Client: The target is Pleckstrin homology domain-containing family J member 1: MRYNEKELRALSRQPAEMAAELGMRGPKKGSVVKRRLVKLVVNFLFYFRTDEAEPLGALLLERCRVSQEEPSAFSISFLEDPERKYHFECCGQEQCQAWVEALRRARWGSDSLEVMSICGKASSSTGMRSRR

The starting nanobody is: QVQLVESGGGLVQAGDSLRLSCAASGRTFSNSYMGWFRQAPGKERERVASIYPSVGLIDYADSVKGRFTISRDNAKRTLYLQMNTLKPEDTAVYYCAARAQYSPAYWGQGTQVTVSS

A model of the two together, with the target as the first chain:
């Protein structure tokens, strides 16, 4: 875990496939939408306070579902923990569609119909803990 | 534009070791994010180990920590999985995977590992 934090911070500085300021809300009851810099690097989605270089946390895009909830909003949920759902708000429909497509492509298995198109693999992932 | 070929599988007894190799061809090996996955009969494919070589990030599934080691040799364009202290539950087809920027993952055809008790 500790060695992963240092290496994950280094990964968050690599060139992003996609990055934008988005509204973001975590899964905790009572959480509110906040502005975050959101950065896709390979199969990790990093999020930052807009005025800080260090990430607040990261989502490993493994065994997850990316859903467009509204024309300009999408969510990421995890098959092992359906209550672990993150909500994102874009500035328009085109941006939202671009994010949904990029996130779905970034998941392990997005190129296979029977295994990867659903993000439905039960794996023994160690997971990274997010901090706020 | 990446081809991956696994080798090194076979039939072994519990407690034995095996080393899997994944030979990669194509232009993005050193910058590709890579991993080993396995699929047992009747189960979904699961991640075993992954490596993000640009930053040295390595991650293992809990079930293999301390027993398996992922590594790579850029000169030979080869990804390795050293599997020690093999158990019958490690029996699966093992797949090498690599992902280049802006594209889906590329997969090898798999190599069978069978561990008898």
């Amino acid at each position: 875990m500790r060695y992963n934090e240092k290496e994950l911070r280094a990964l968050s500085r690599q060139p992003a496939e996609m990055a934008a300021e988005l509204g973001m809300r975590g899964p905790k009851k009572g959480s509110v939408v906040k502005r975050r810099l959101v950065k896709l690097v390979v199969n990790f989605l990093f999020y930052f306070r807009t005025d800080e270089a260090e990430p607040l946390g990261a989502l490993l895009l493994e065994r997850c579902r990316v859903s467009q909830e509204e024309p300009s909003a999408f969510s990421i949920s995890f098959l092992e923990d359906p209550e672990r759902k993150y909500h994102f708000e874009c500035c328009g429909q085109e941006q939202c569609q671009a994010w949904v497509e990029a996130l779905r492509r970034a998941r392990w298995g997005s190129d296979s119909l029977e295994v990867m198109s659903i993000c439905g693999k039960a794996s023994s992932s160690t997971g990274m803990r997010s901090r706020r | 534009q990446v081809q991956l070929v696994e080798s090194g599988g076979g039939l072994v007894q519990a407690g034995d070791s095996l080393r899997l190799s994944c030979a990669a061809s194509g232009r993005t090996f050193s910058n590709s994010y890579m991993g080993w996955f396995r699929q047992a009969p009747g189960k979904e494919r699961e991640r075993v180990a992954s490596i993000y070589p640009s930053v040295g990030l390595i991650d293992y599934a809990d079930s293999v920590k301390g027993r398996f080691t992922i590594s790579r040799d850029n000169a030979k364009r080869t990804l390795y999985l050293q599997m020690n202290t093999l158990k019958p539950e490690d029996t699966a087809v093992y797949y090498c995977a690599a992902r280049a920027q802006y594209s889906p993952a590329y997969w090898g055809q798999g190599t069978q590992v069978t561990v008898s008790s």

Consultant: All structures and binding effects discussed here are computed rather than measured.

Client: Numbering sequentially along each chain, what does R99->N + Y102->L do in the binder's CDR3?

Consultant: R99 forms a salt bridge with target E17, hydrogen-bonds to the V42 backbone and lies against V42, A106 and W108. Y102 rests on target E17. Predicted binding is much weaker, with no reliable pose. Losing the salt bridge may contribute, but the replacements cannot be separated.

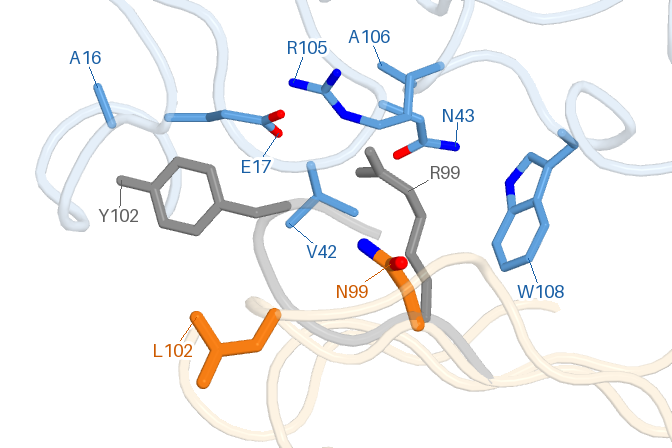
R99->N + Y102->L overlaid on the earlier pose near target E17, V42 and W108, with old side chains gray, new ones orange and target residues blue. Each close-up shows one of several predicted models, with close polar atoms joined by dashes; the text goes by what most predictions agree on, which may be fewer bonds.

Client: And R99->Y + Y102->K?

Consultant: These replace the same partners of target E17. The variant is computed to be strongly unfavorable, and its placement is uncertain. A positive charge at 102 apparently cannot substitute for the original pair.

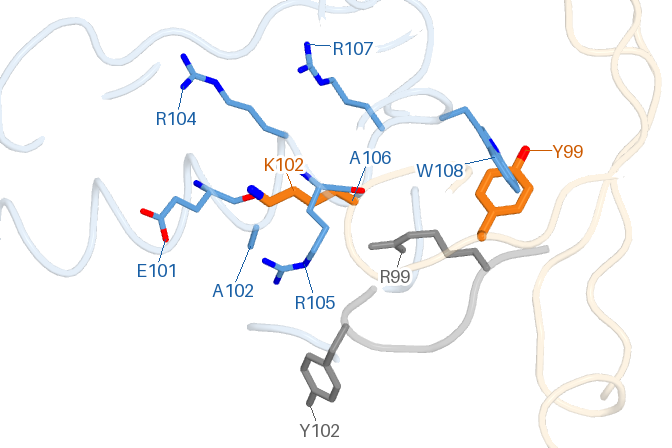
R99->Y + Y102->K overlaid on the earlier pose near target R105, A106 and W108.

Client: What about I58->L in CDR2?

Consultant: I58 only grazes target N4 and E7. The replacement is predicted to be harmless but no improvement, so it is not kept. Leucine just brushes target Y3, suggesting a peripheral position.

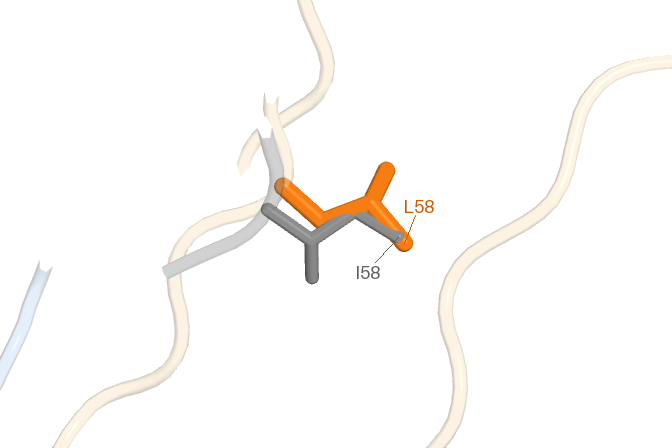
I58->L, with no target residue close enough to draw.

Client: How does V55->G + L57->P fare?

Consultant: In CDR2, V55 contacts target A10, L11 and Q14, while L57 contacts N4, E7 and F44. The predicted effect is negative, and no dependable pose emerges. Glycine removes a nonpolar side chain and proline constrains the backbone; either could unsettle this loop.

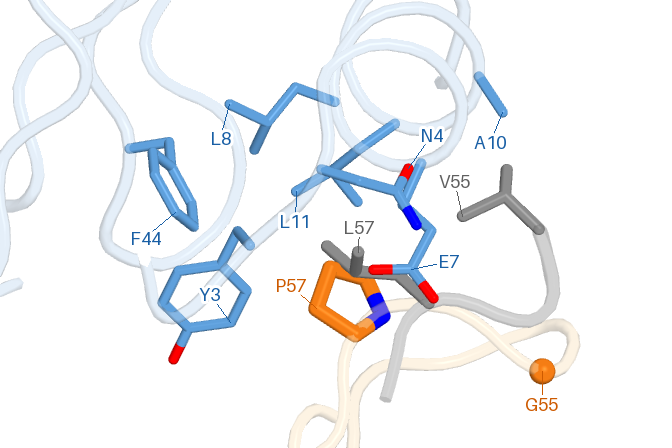
V55->G + L57->P near target E7, A10, L11 and F44.

Client: And Y52->R + L57->T?

Consultant: Y52, also in CDR2, lies against target V42, N43 and F44 and hydrogen-bonds to N43. L57 shares the F44 contact. This pair is predicted to diminish binding greatly, leaving the pose unresolved. Charged and polar replacements probably suit that largely hydrophobic patch poorly.

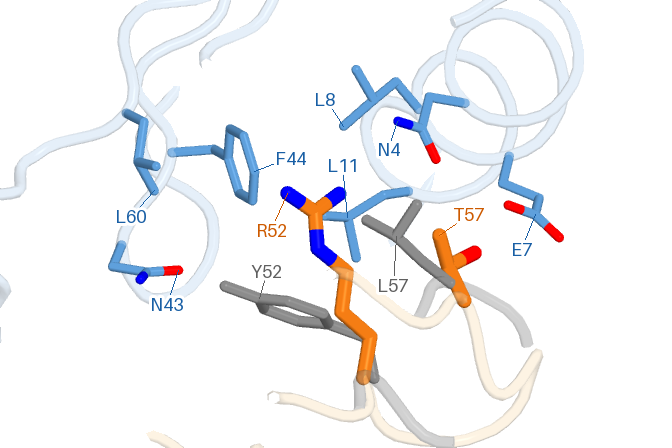
Y52->R + L57->T overlaid on the earlier pose near target L11, N43 and F44.

Client: What happens with Y33->R + S103->K?

Consultant: Y33 in CDR1 touches target L11 and V42, while S103 in CDR3 skims R105. The variant is predicted to be harmful, with no trustworthy pose. Positive charges may be unwelcome beside nonpolar residues and an arginine, respectively.

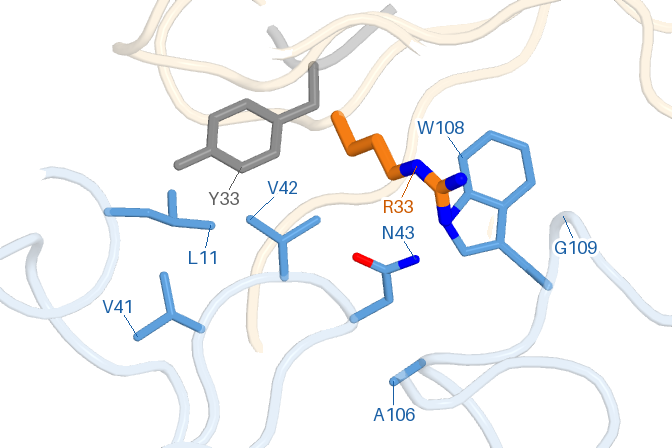
Y33->R near target L11, V42 and W108.

Client: And Y33->I?

Consultant: This replaces the same tyrosine against target L11 and V42. Predicted binding is much stronger, making this the best design so far. The pose shifts, and I33 meets target V42 and W108. Binder S50 gains a hydrogen bond to target W108, binder P53 reaches V42, and the binder's Y102 backbone bonds to R105. A compact hydrophobic side chain probably lets the surfaces fit more closely.

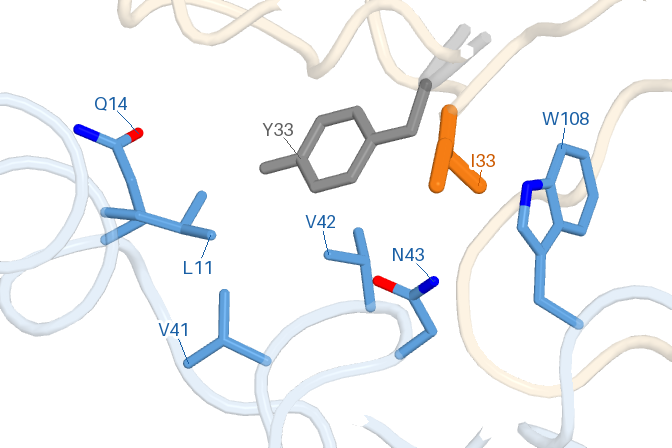
Y33->I near target L11, V42 and W108.

Client: On that design, what does R99->N + Y102->G do?

Consultant: R99 still pairs with target E17, and now bonds to the backbones of both V42 and R105. Y102 rests on E17 and makes backbone hydrogen bonds to E17 and R105. The predicted effect is strongly negative. N99 retains only contact with target W108, and G102 only the bond to E17. The lost salt bridge, bonds and packing plausibly explain it together.

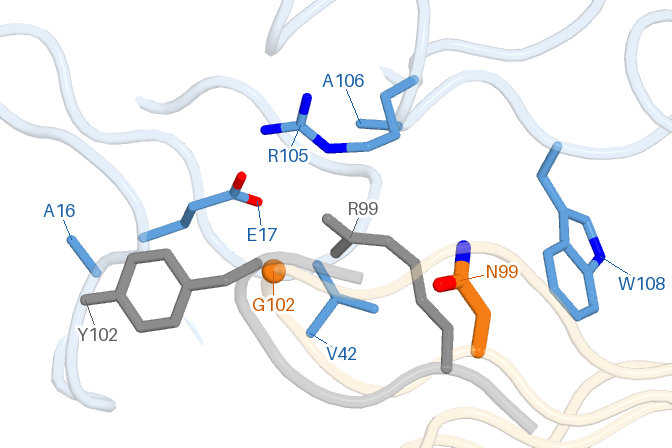
R99->N + Y102->G near target E17, V42, R105 and W108.

Client: What about L57->M?

Consultant: In the shifted pose, L57 lies against target E7. Predicted binding is essentially unchanged, so leucine stays. Methionine also reaches target Y3, L8 and F44, but broader contact alone brings no computed gain.

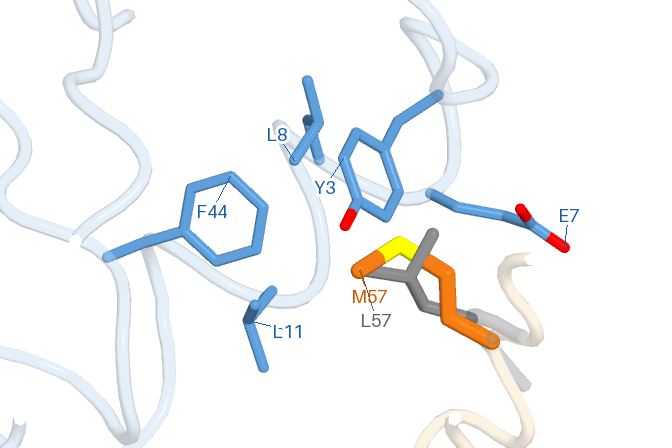
L57->M near target Y3, E7, L8 and F44.

Client: And S54->P + I58->T?

Consultant: These CDR2 residues lightly touch target Q14 and E7, respectively. The pair is computed to be highly unfavorable, and no convincing pose remains. Such marginal contacts do not explain that, though proline might distort the loop.

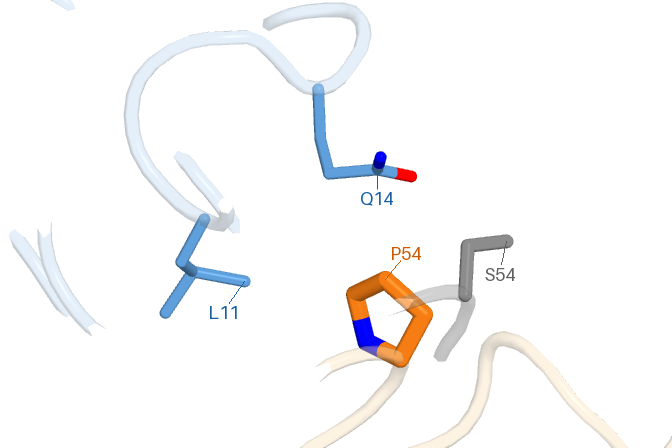
S54->P near target L11 and Q14.

Client: How about L57->M + Q101->R?

Consultant: L57 touches target E7, while Q101 in CDR3 bonds to the target's P15 backbone and rests on E17. Together they are predicted to boost binding, and both enter the best design so far. M57 contacts target Y3, E7, L11 and F44, and R101 bonds to the A16 backbone. Since methionine alone made no difference, the gain probably comes from arginine, perhaps favored near acidic E17, or from the combination.

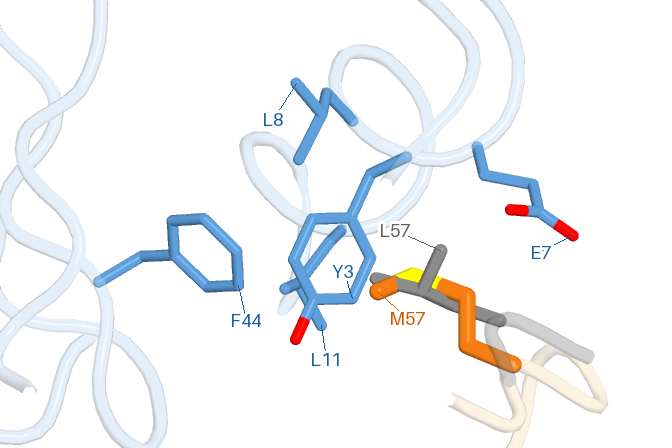
L57->M near target Y3, E7, L11 and F44.

Client: What does F29->S + S103->Y do?

Consultant: F29 in CDR1 has no lasting target contact, and S103 grazes target E17 and R105. The variant is predicted to be helpful and becomes the best design so far. S29 makes no steady contact either, and Y103 merely brushes target R105. Elsewhere, binder S32, V55 and P104 gain contact with target V42, Q14 and R105, respectively. The benefit may be indirect, through loop positioning, and neither replacement can be singled out.

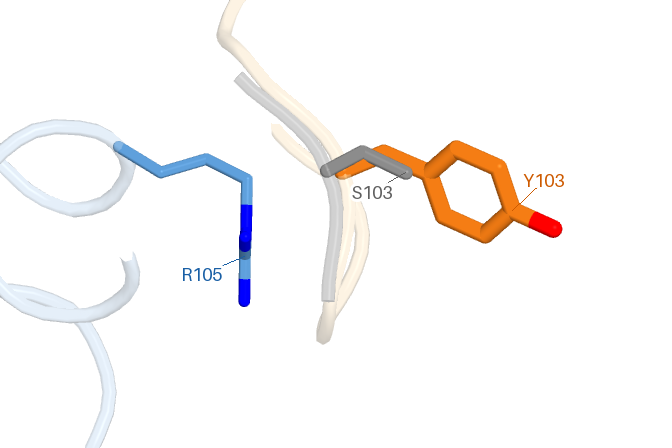
S103->Y beside target R105.

Client: And I33->H?

Consultant: I33 sits against target V42 and W108. Histidine is predicted to diminish binding sharply. It touches the same residues, but the pose moves, breaking binder S50's bond to target W108 and binder D59's salt bridge with target R2. Given the tyrosine and arginine results, this spot seems to prefer compact, aliphatic side chains.

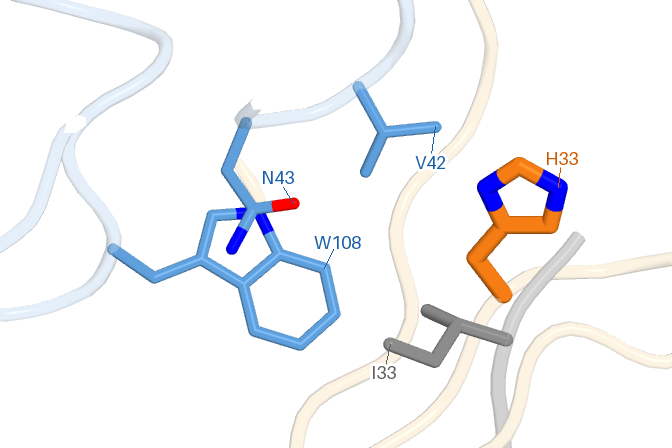
I33->H near target V42, N43 and W108.

Client: What about S50->V in CDR2?

Consultant: S50 hydrogen-bonds to target W108. The replacement is predicted to be very harmful. Valine touches W108 but cannot make that bond, and binder S32 loses contact with target V42. The small hydroxyl side chain likely matters more here than added hydrophobicity.

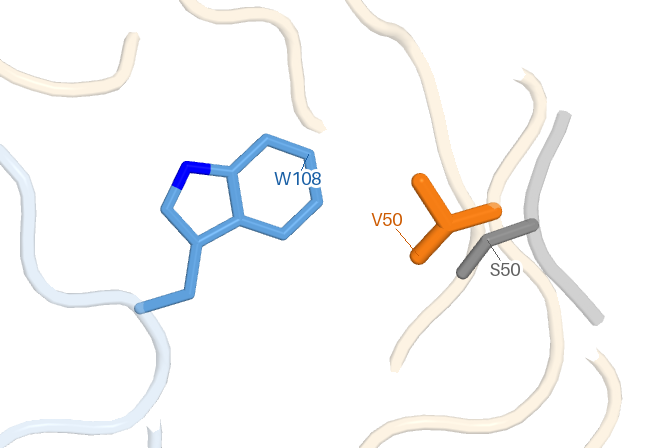
S50->V beside target W108.

Client: How does G35->Y + Y52->L fare?

Consultant: G35 in CDR1 just reaches target W108. Y52 covers target L11, V42, N43 and F44, bonding to N43. Predicted binding is far weaker, without a credible pose. Tyrosine at 35 may crowd W108, while leucine at 52 lacks the ring and hydroxyl.

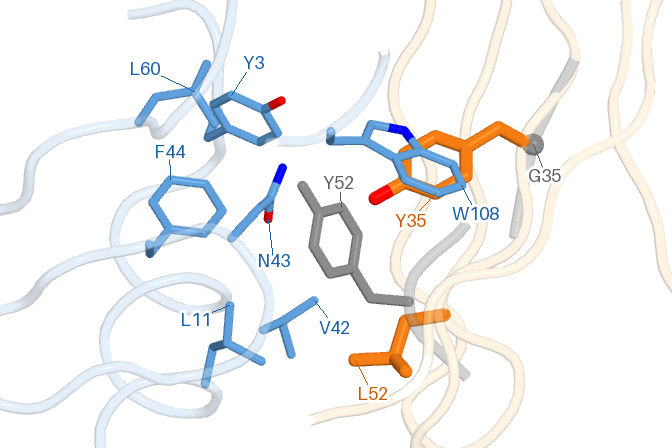
G35->Y + Y52->L overlaid on the earlier pose near target N43, F44 and W108.

Client: And Y52->K + R99->H?

Consultant: Y52 holds the target patch around N43, and R99 pairs with target E17. The variant is computed to be strongly unfavorable, with no settled pose. Lysine lacks the aromatic surface, and histidine is shorter than arginine and mostly uncharged, so both contacts probably suffer.

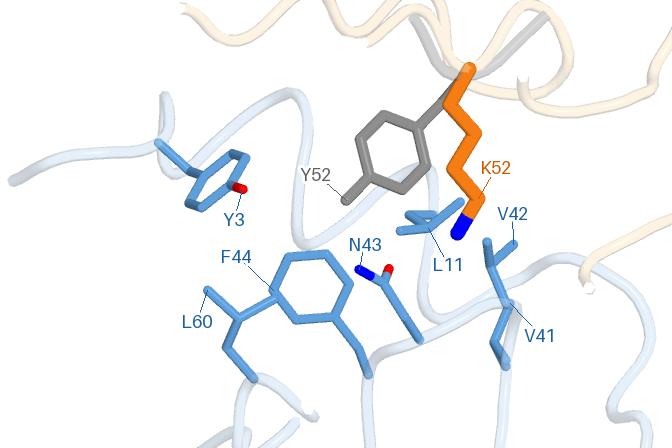
Y52->K overlaid on the earlier pose near target V42, N43 and F44.

Client: Which design is best overall?

Consultant: The one carrying F29->S + Y33->I + L57->M + Q101->R + S103->Y. Its modelled interface is confident, and its predicted binding is much stronger than the start's: QVQLVESGGGLVQAGDSLRLSCAASGRTSSNSIMGWFRQAPGKERERVASIYPSVGMIDYADSVKGRFTISRDNAKRTLYLQMNTLKPEDTAVYYCAARARYYPAYWGQGTQVTVSS

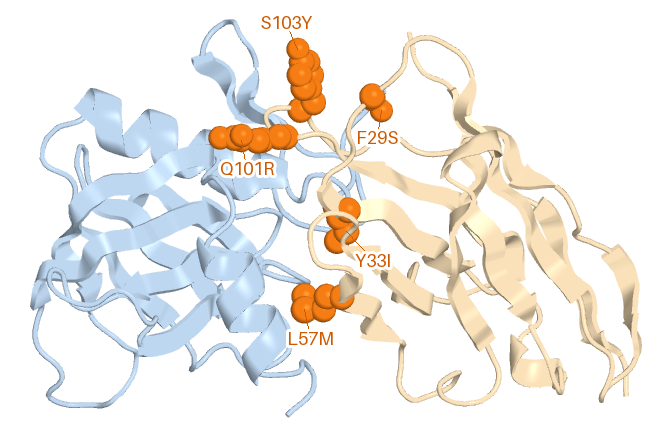
The final complex, with the target pale blue, the binder pale orange and side chains that differ from the start as orange spheres.

Client: So what does this target want from a binder?

Consultant: The predictions favor a compact hydrophobic residue at binder 33, against target V42 and W108, and a small hydrogen-bonding residue at 50 for W108. Single replacements support both.

They also favor keeping binder Y52 on the target's N43 and F44, and binder R99 and Y102 at target E17, although those were only changed in pairs. Nonpolar residues at binder 55 and 57 suit the target helix around E7 and L11, and arginine at 101 appears useful near A16. In the final model, binder E44, R45, R47 and D59 add salt bridges to target R63, D111, E62 and R2, respectively, though none was varied.

The predictions argue against polar or bulky residues at binder 33 and losing the hydroxyl at 50. More tentatively, they discourage charge at 52, bulk at 35, proline at 54 or 57, and giving up the arginine at 99.